# Reading substitutions in a minibinder for D,D-heptose 1,7-bisphosphate phosphatase

The target is D,D-heptose 1,7-bisphosphate phosphatase from Nostocaceae.

Target sequence: MPAIFLDKDGTLIENVPNNVYPQLIEIKIGAIEGLQILSKAGYKLIVITNQSGVARDYFPESALAGVEARLNEILEKADLSLDGFYYCPHHPNGVISEYAIACECRKPKPGLILRAASEQNIDLPNSWFIGDNLSDVKAGHSAGCKTILIDQGNQSQPEMSRLGVADYILVNLSIAAQVICKHSGSNF

Starting minibinder sequence: MKYEDISPEHIEKGLELFKDLLGDLTETEKKQIVVNFIYNQGGLSSDKEAMKKAFKKYKKKYLERQQ

In silico complex, binder last:
Amino acid sequence: MPAIFLDKDGTLIENVPNNVYPQLIEIKIGAIEGLQILSKAGYKLIVITNQSGVARDYFPESALAGVEARLNEILEKADLSLDGFYYCPHHPNGVISEYAIACECRKPKPGLILRAASEQNIDLPNSWFIGDNLSDVKAGHSAGCKTILIDQGNQSQPEMSRLGVADYILVNLSIAAQVICKHSGSNF
Amino acid sequence: MKYEDISPEHIEKGLELFKDLLGDLTETEKKQIVVNFIYNQGGLSSDKEAMKKAFKKYKKKYLERQQ
């Protein structure tokens, strides 16, 4: 079954670095609409997120349960649910020894995508990774997914515009969902 | 103090106490760094000068690690 793998910060929700306080979570414009389109098209919806704040001791790993619960609360109001919430708590330069490791799950490595695919029997070649950072695109590509980079034009990053890094560069999740659905239908 | 026990009232107290230390951050970023600081300290003590000193050190490390 194909999936849409989603970065959390800057893609699904507004990016507030190291935020895991549920009351500060704000869904991005176009995210609900995009996920509704993708869910109706039969995609699993799976979050893949780096959470190095655990390794850096900004918040406990247990706080991520509150983040997942808040996301599900928001999505349920729109008749949506996540099929997975996968996170990497590691960073090699962290201060908490348990998490201060070079792991296989921190994006741009594909480890969380591959774990989700194994656990949920995901059809990776027909799946997509949608994220706002090059690490998302690299992780998705390494796992054999198609990739979409979200770029709202508010970043001065010429290397990101140099291209060929993602299958598409699009402005939000609503547009991404439309492109994904047309891409799947274009093989008539 | 558990992360889940940090209330909006705790955050507002931190925002007021550290207002001259927060700089150019957005309102949401200010709240985020303050809530994580409160968690790391186990709360806000009544010793305001000790809290401000600790916050200056925390903010510096915090911003350096984000880069």

All structures and binding effects described here are computed predictions, which only experiments could confirm.

## The binder's N-terminal loop and helix 2

True or false: S7L/K31T would boost the starting binder's affinity for the target.

Prediction: False; affinity is expected to go down. Binder S7, in the N-terminal loop, trades a hydroxyl for a hydrophobic side chain, while K31 in helix 2 becomes a shorter, β-branched threonine, generally less comfortable in a helix. Neither design can be placed reliably on the target, so contacts cannot explain the decline. The starting sequence remains the template, the best design so far and the one on which the next is built.

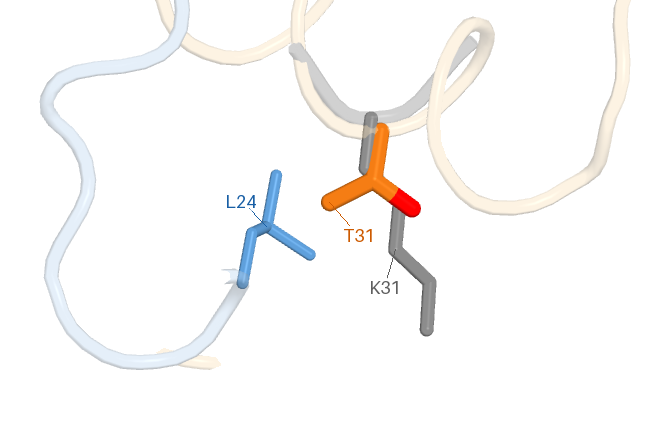
Binder K31T is shown with target L24, with the old side chain in gray, the new one in orange and the target in blue. Throughout, dashed lines are the polar contacts of just the one model drawn; a bond that most other predictions lack is treated as absent in the text.

How would you characterise the impact of Y3L/I6M on the bound state?

Prediction: The modelled bound state is destabilised. In the binder's N-terminal loop, position 3 loses an aromatic ring and its hydroxyl, and position 6 exchanges a branched side chain for a flexible one. The binding geometry is uncertain both before and after, leaving the cause open. The template is unchanged.

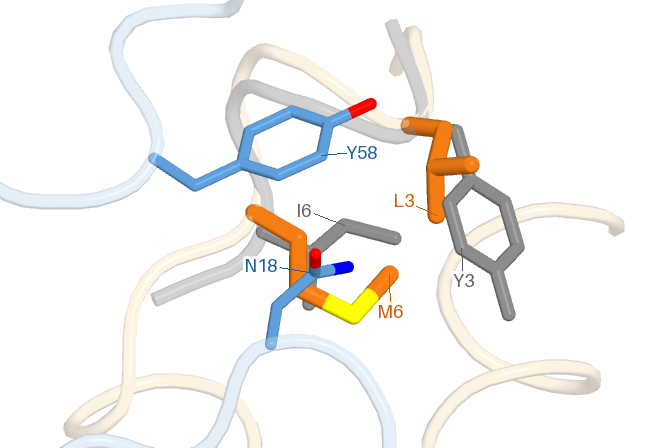
Binder Y3L/I6M is shown with target N18 and Y58, with the old binder laid onto the new pose.

## Helix 3 and target Y58

Could you tell me whether Y62D, in the binder's helix 3, tends to improve or spoil binding?

Prediction: It improves computed binding greatly. With a small acidic residue replacing the aromatic ring, the binder takes up a well-defined position, in which the backbone of D62 hydrogen-bonds to target Y58. A backbone bond does not require aspartate, so this contact alone does not explain the size of the gain. Y62D is carried forward in the new template.

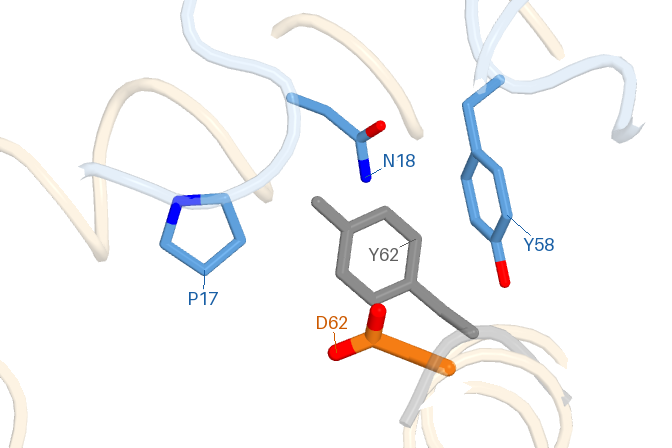
Binder Y62D is shown with target P17, N18 and Y58.

## Around target Y21 and F59

Rate Y3F as positive, negative or null for affinity.

Prediction: Negative, most likely, and by a wide margin. In the template, binder Y3 rests against target V20, Y21, F59, P60 and A63, a largely hydrophobic patch. Phenylalanine keeps the ring and drops only the hydroxyl, yet the binder no longer has a dependable placement. The hydroxyl appears to matter, although no hydrogen bond to the target is seen that would explain why. Y3 stays.

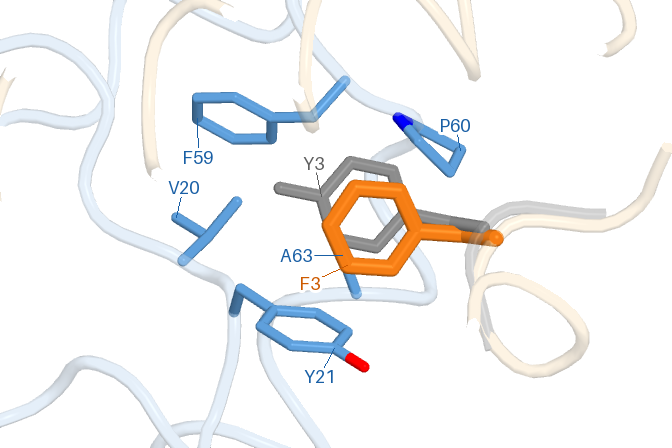
Binder Y3F is shown with target V20, Y21, F59, P60 and A63.

Does P8L sacrifice binding strength?

Prediction: Yes, much of the predicted strength is sacrificed. Binder P8, in helix 1, only grazes target Y21 and Q23, but with leucine there the docking becomes uncertain. Such light contact hardly accounts for the loss. Proline restricts the backbone and often suits the beginning of a helix, so its role may be to shape the binder itself. The template keeps it.

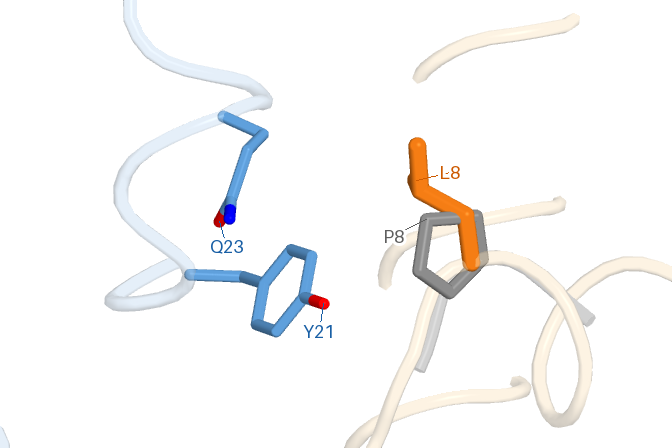
Binder P8L is shown with target Y21 and Q23.

True or false: P8Q/V35F would raise the binder's affinity.

Prediction: False; computed affinity falls steeply. Binder P8 is again replaced, now by a polar residue, while V35 in helix 2, which lies against target Y21, becomes a much larger phenylalanine. No clear binding mode remains. The ring might crowd target Y21, but losing the proline could be enough, given the result for P8L. Neither substitution is kept.

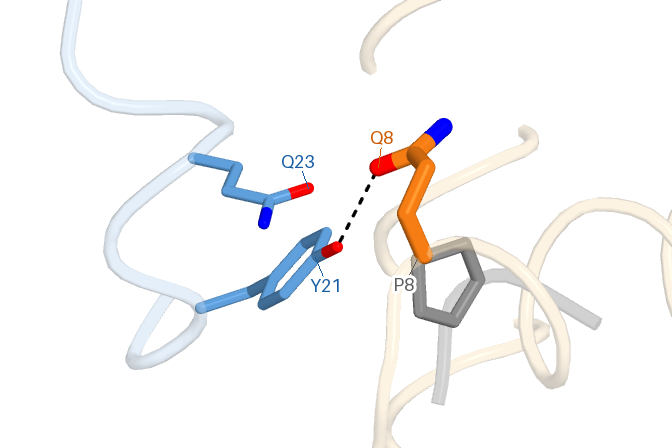
Binder P8Q is shown with target Y21 and Q23.

What does N36H do to the bound state?

Prediction: The bound state is expected to be strongly destabilised. Binder N36, in helix 2, makes only glancing contact with target N18, Y58 and F59, and the histidine design has no reliable position on the target. Because this residue sits where two target loops meet, an imidazole ring may fit less well than a compact amide, though the light contacts leave that unproven. N36 stays.

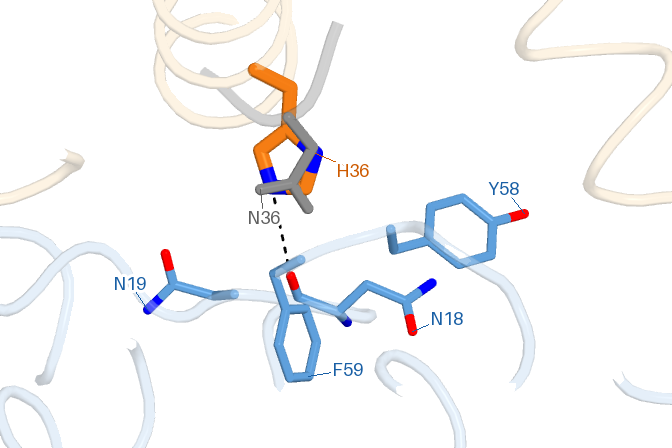
Binder N36H is shown with target N18, N19, Y58 and F59.

## Helices 2 and 3 along the target's loops

Would you say that K61E tends to improve or spoil binding?

Prediction: It seems to do neither. The substitution reverses a charge on the binder's helix 3, but neither lysine nor glutamate holds a persistent contact with the target in these models. That plausibly explains why so large a chemical change has so little effect. The template retains K61.

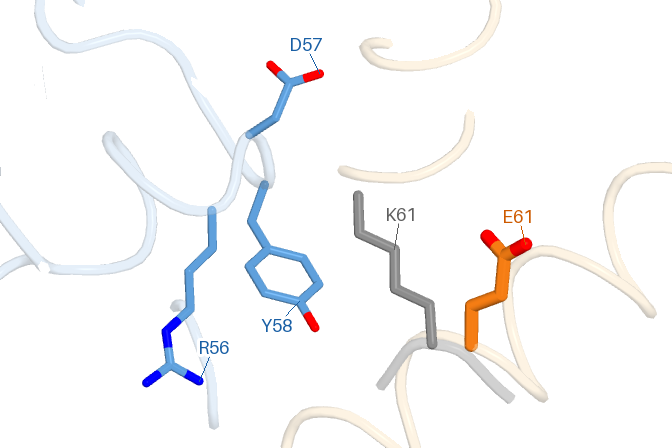
Binder K61E is shown with target R56, D57 and Y58.

Is E29I/V35S positive, negative or null for affinity?

Prediction: Most likely negative, with a large computed loss. In helix 2, binder E29 leans on target V16, and binder V35 on target Y21. After the substitutions, the arrangement of the complex is uncertain. Serine offers less nonpolar surface than valine, and isoleucine removes a charge while adding bulk near the backbone. Either could be responsible, and both are set aside.

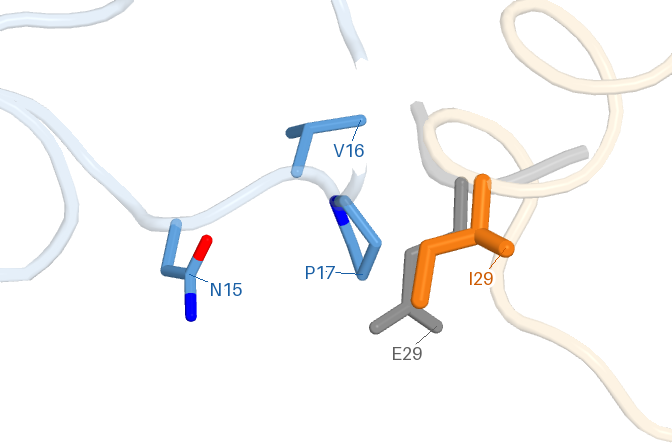
Binder E29I is shown with target N15, V16 and P17.

Does Y39I/N40I give up binding strength?

Prediction: Yes, modelled strength drops sharply. In helix 2, binder Y39 lies against target F59 and P60, while binder N40 hydrogen-bonds to the backbone of target D57. Isoleucine provides neither a flat aromatic face nor a side-chain hydrogen bond, and the design loses its defined placement. Both losses may contribute, but the pair cannot be separated here. The template stands.

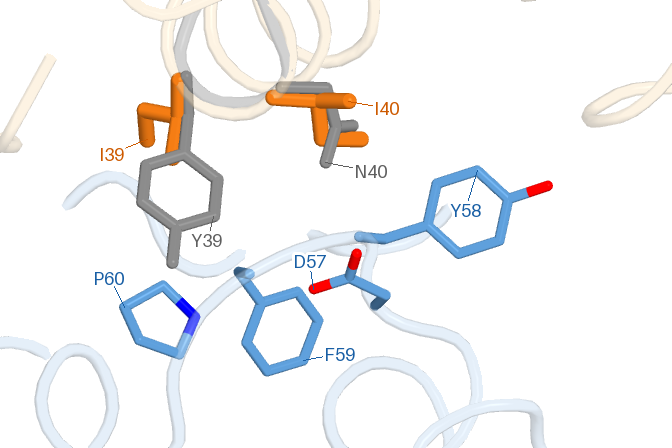
Binder Y39I/N40I is shown with target D57, Y58, F59 and P60, with the variant laid onto the earlier design's pose.

True or false: R65D would boost affinity for the target.

Prediction: True, predicted affinity goes up substantially. Binder R65, in helix 3, rests against target Y58. Aspartate keeps that contact, adds a hydrogen bond to the same tyrosine, and nestles against target R56 to form a salt bridge. The likely lesson is charge complementarity, since a carboxylate suits the neighbourhood of an arginine better than another positive charge does.

Contacts also appear elsewhere: binder T28 hydrogen-bonds to target E26, binder D62 hydrogen-bonds to target N18, and binder Q66 meets target P17. The template now carries Y62D/R65D.

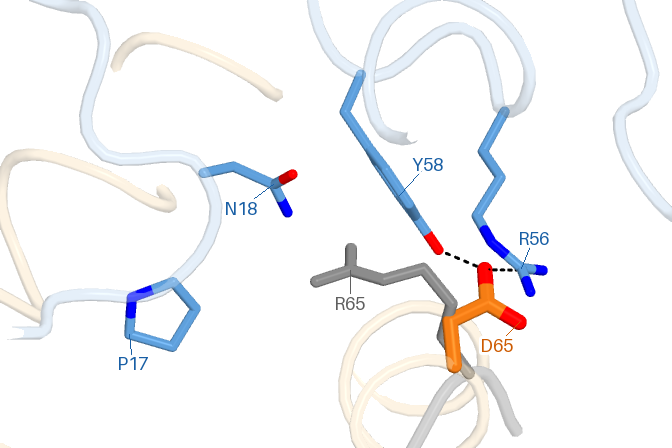
Binder R65D is shown with target P17, N18, R56 and Y58.

## Helix 2 and the loop around target N18

How would you describe the effect of Q32Y on the bound state?

Prediction: The modelled complex is severely destabilised. Binder Q32 fits among target V16, N18, N19 and L24 and hydrogen-bonds to the backbone of target N18, V20 and Y21. A glutamine amide can both donate and accept hydrogen bonds, which suits a loop with exposed backbone groups. The bulkier, stiffer tyrosine probably cannot reproduce this network, and no trustworthy binding geometry emerges. Q32 is retained.

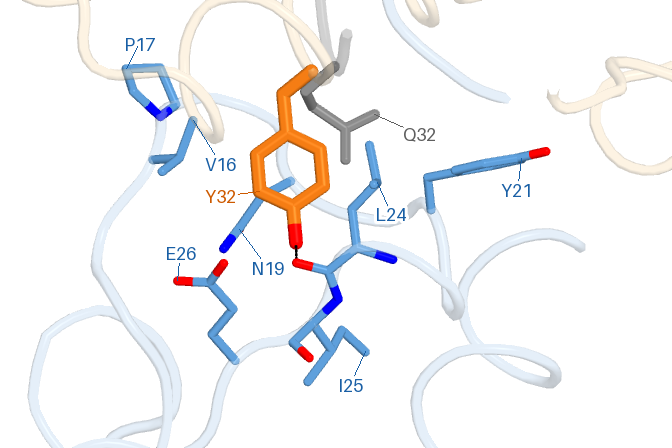
Binder Q32Y is shown with target V16, P17, N19, Y21, L24, I25 and E26.

Please tell me whether T28E/N36Y tends to help or harm binding.

Prediction: It is expected to harm binding badly. Binder T28 touches target V16 and L24 and hydrogen-bonds to target E26, while in this template binder N36 bonds to the backbone of target N18. With both replaced, the binder's position is unresolved. Glutamate could be repelled by target E26, and tyrosine, like histidine earlier, may be too large for position 36. The share of each is unknown, and neither is adopted.

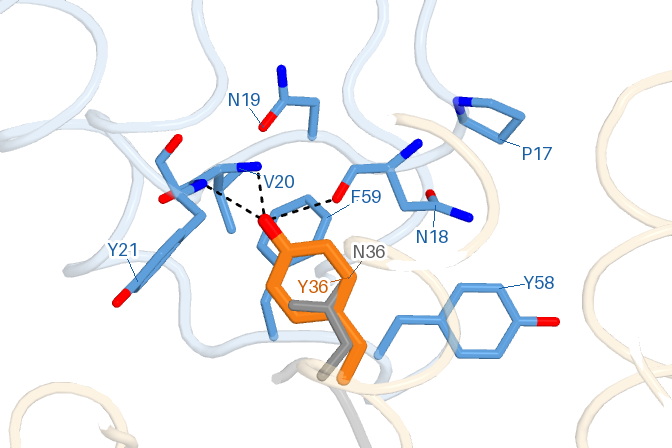
Binder N36Y is shown with target P17, N18, N19, V20, Y21, Y58 and F59.

## Around target D57 and Y58

Rate Y58F/D62Y, both in the binder's helix 3, as positive, negative or null for affinity.

Prediction: Positive, most likely. Binder residue 58 loses its hydroxyl but still lies against target Y58, which happens to share its number. Binder Y62 keeps the aspartate's hydrogen bond to target N18, along with its packing and backbone bond to target Y58. It also reaches the backbone of target P17 with a hydrogen bond and settles against target N18. Elsewhere, binder E29 gains contact with target P17, and binder N36 and Y39 with target Y58, while the bond from binder T28 to target E26 is lost.

This design restores the tyrosine whose removal helped so much earlier. Its setting now includes binder F58 and D65, so the preference at position 62 may depend on its neighbours, or Y58F may supply the gain. Both substitutions enter the template, alongside D65.

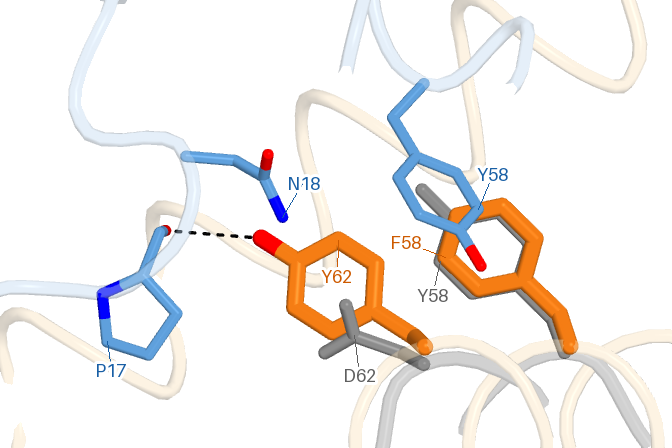
Binder Y58F/D62Y is shown with target P17, N18 and Y58.

Does N40H cost any binding strength?

Prediction: No, computed strength is roughly preserved. Binder N40 hydrogen-bonds to both the backbone and the side chain of target D57. Histidine keeps the backbone bond and replaces the other with packing against the same residue, apparently an even trade. With no clear gain, the template keeps N40.

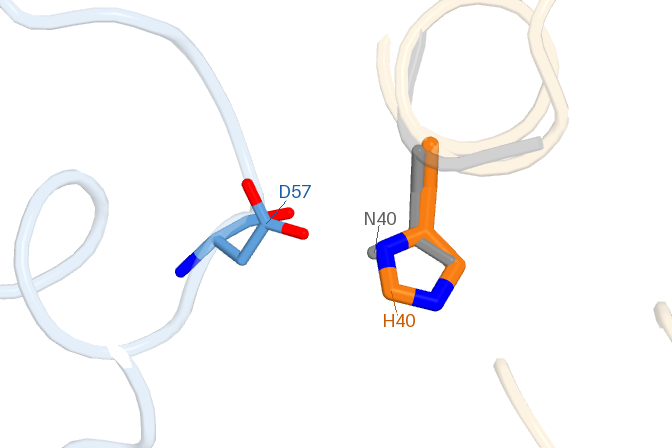
Binder N40H is shown with target D57.

True or false: I6W/Y39R would increase the binder's affinity.

Prediction: False; affinity is predicted to fall a long way. Binder I6 hydrogen-bonds through its backbone to target Y21, and binder Y39 covers target Y58, F59 and P60. The new design cannot be placed with any certainty. A charged, flexible arginine may be a poor match for that cluster of rings, and tryptophan may disturb the N-terminal loop, but neither is tested alone. The template is unchanged.

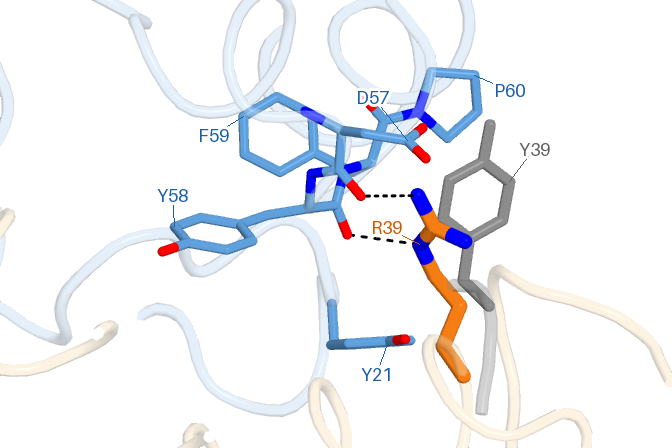
Binder Y39R is shown with target Y21, D57, Y58, F59 and P60.

## The whole interface

The best design overall differs from the start by Y58F/R65D, since position 62 has returned to tyrosine. It is predicted to bind far better than the starting sequence, with a well-defined interface.

Final sequence: MKYEDISPEHIEKGLELFKDLLGDLTETEKKQIVVNFIYNQGGLSSDKEAMKKAFKKFKKKYLEDQQ

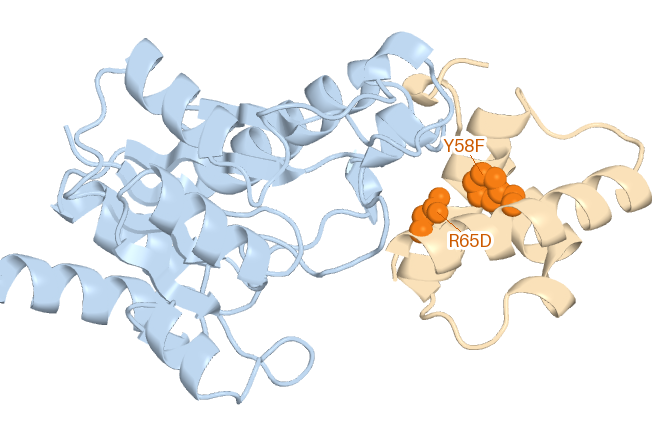
The whole final complex is shown with the target in pale blue, the binder in pale orange and the side chains that differ from the start as orange spheres.

The predictions favor a binder whose helix 2 spans the target loops around N18 and Y58, offering polar side chains to their backbones. Glutamine at binder position 32 and asparagine at 36 serve the first loop, while asparagine or histidine at 40 serves target D57. Packing surrounds these bonds: binder Y3 and Y39 meet target F59 and P60, binder I11 and V35 meet target Y21, and binder T28, E29 and K31 line the surface around target V16 and L24.

On helix 3, the models favor aspartate at 65 facing target R56. With it in place, they prefer the aromatic pair F58 and Y62 against target Y58. Position 61 tolerates a charge reversal in the one setting tested.

The predictions argue against arginine at binder position 65, large rings at 32 or 36, and replacing P8 or Y3, even with phenylalanine in the latter case. Changes to binder V35 and Y39 also look risky, although that evidence comes only from paired substitutions.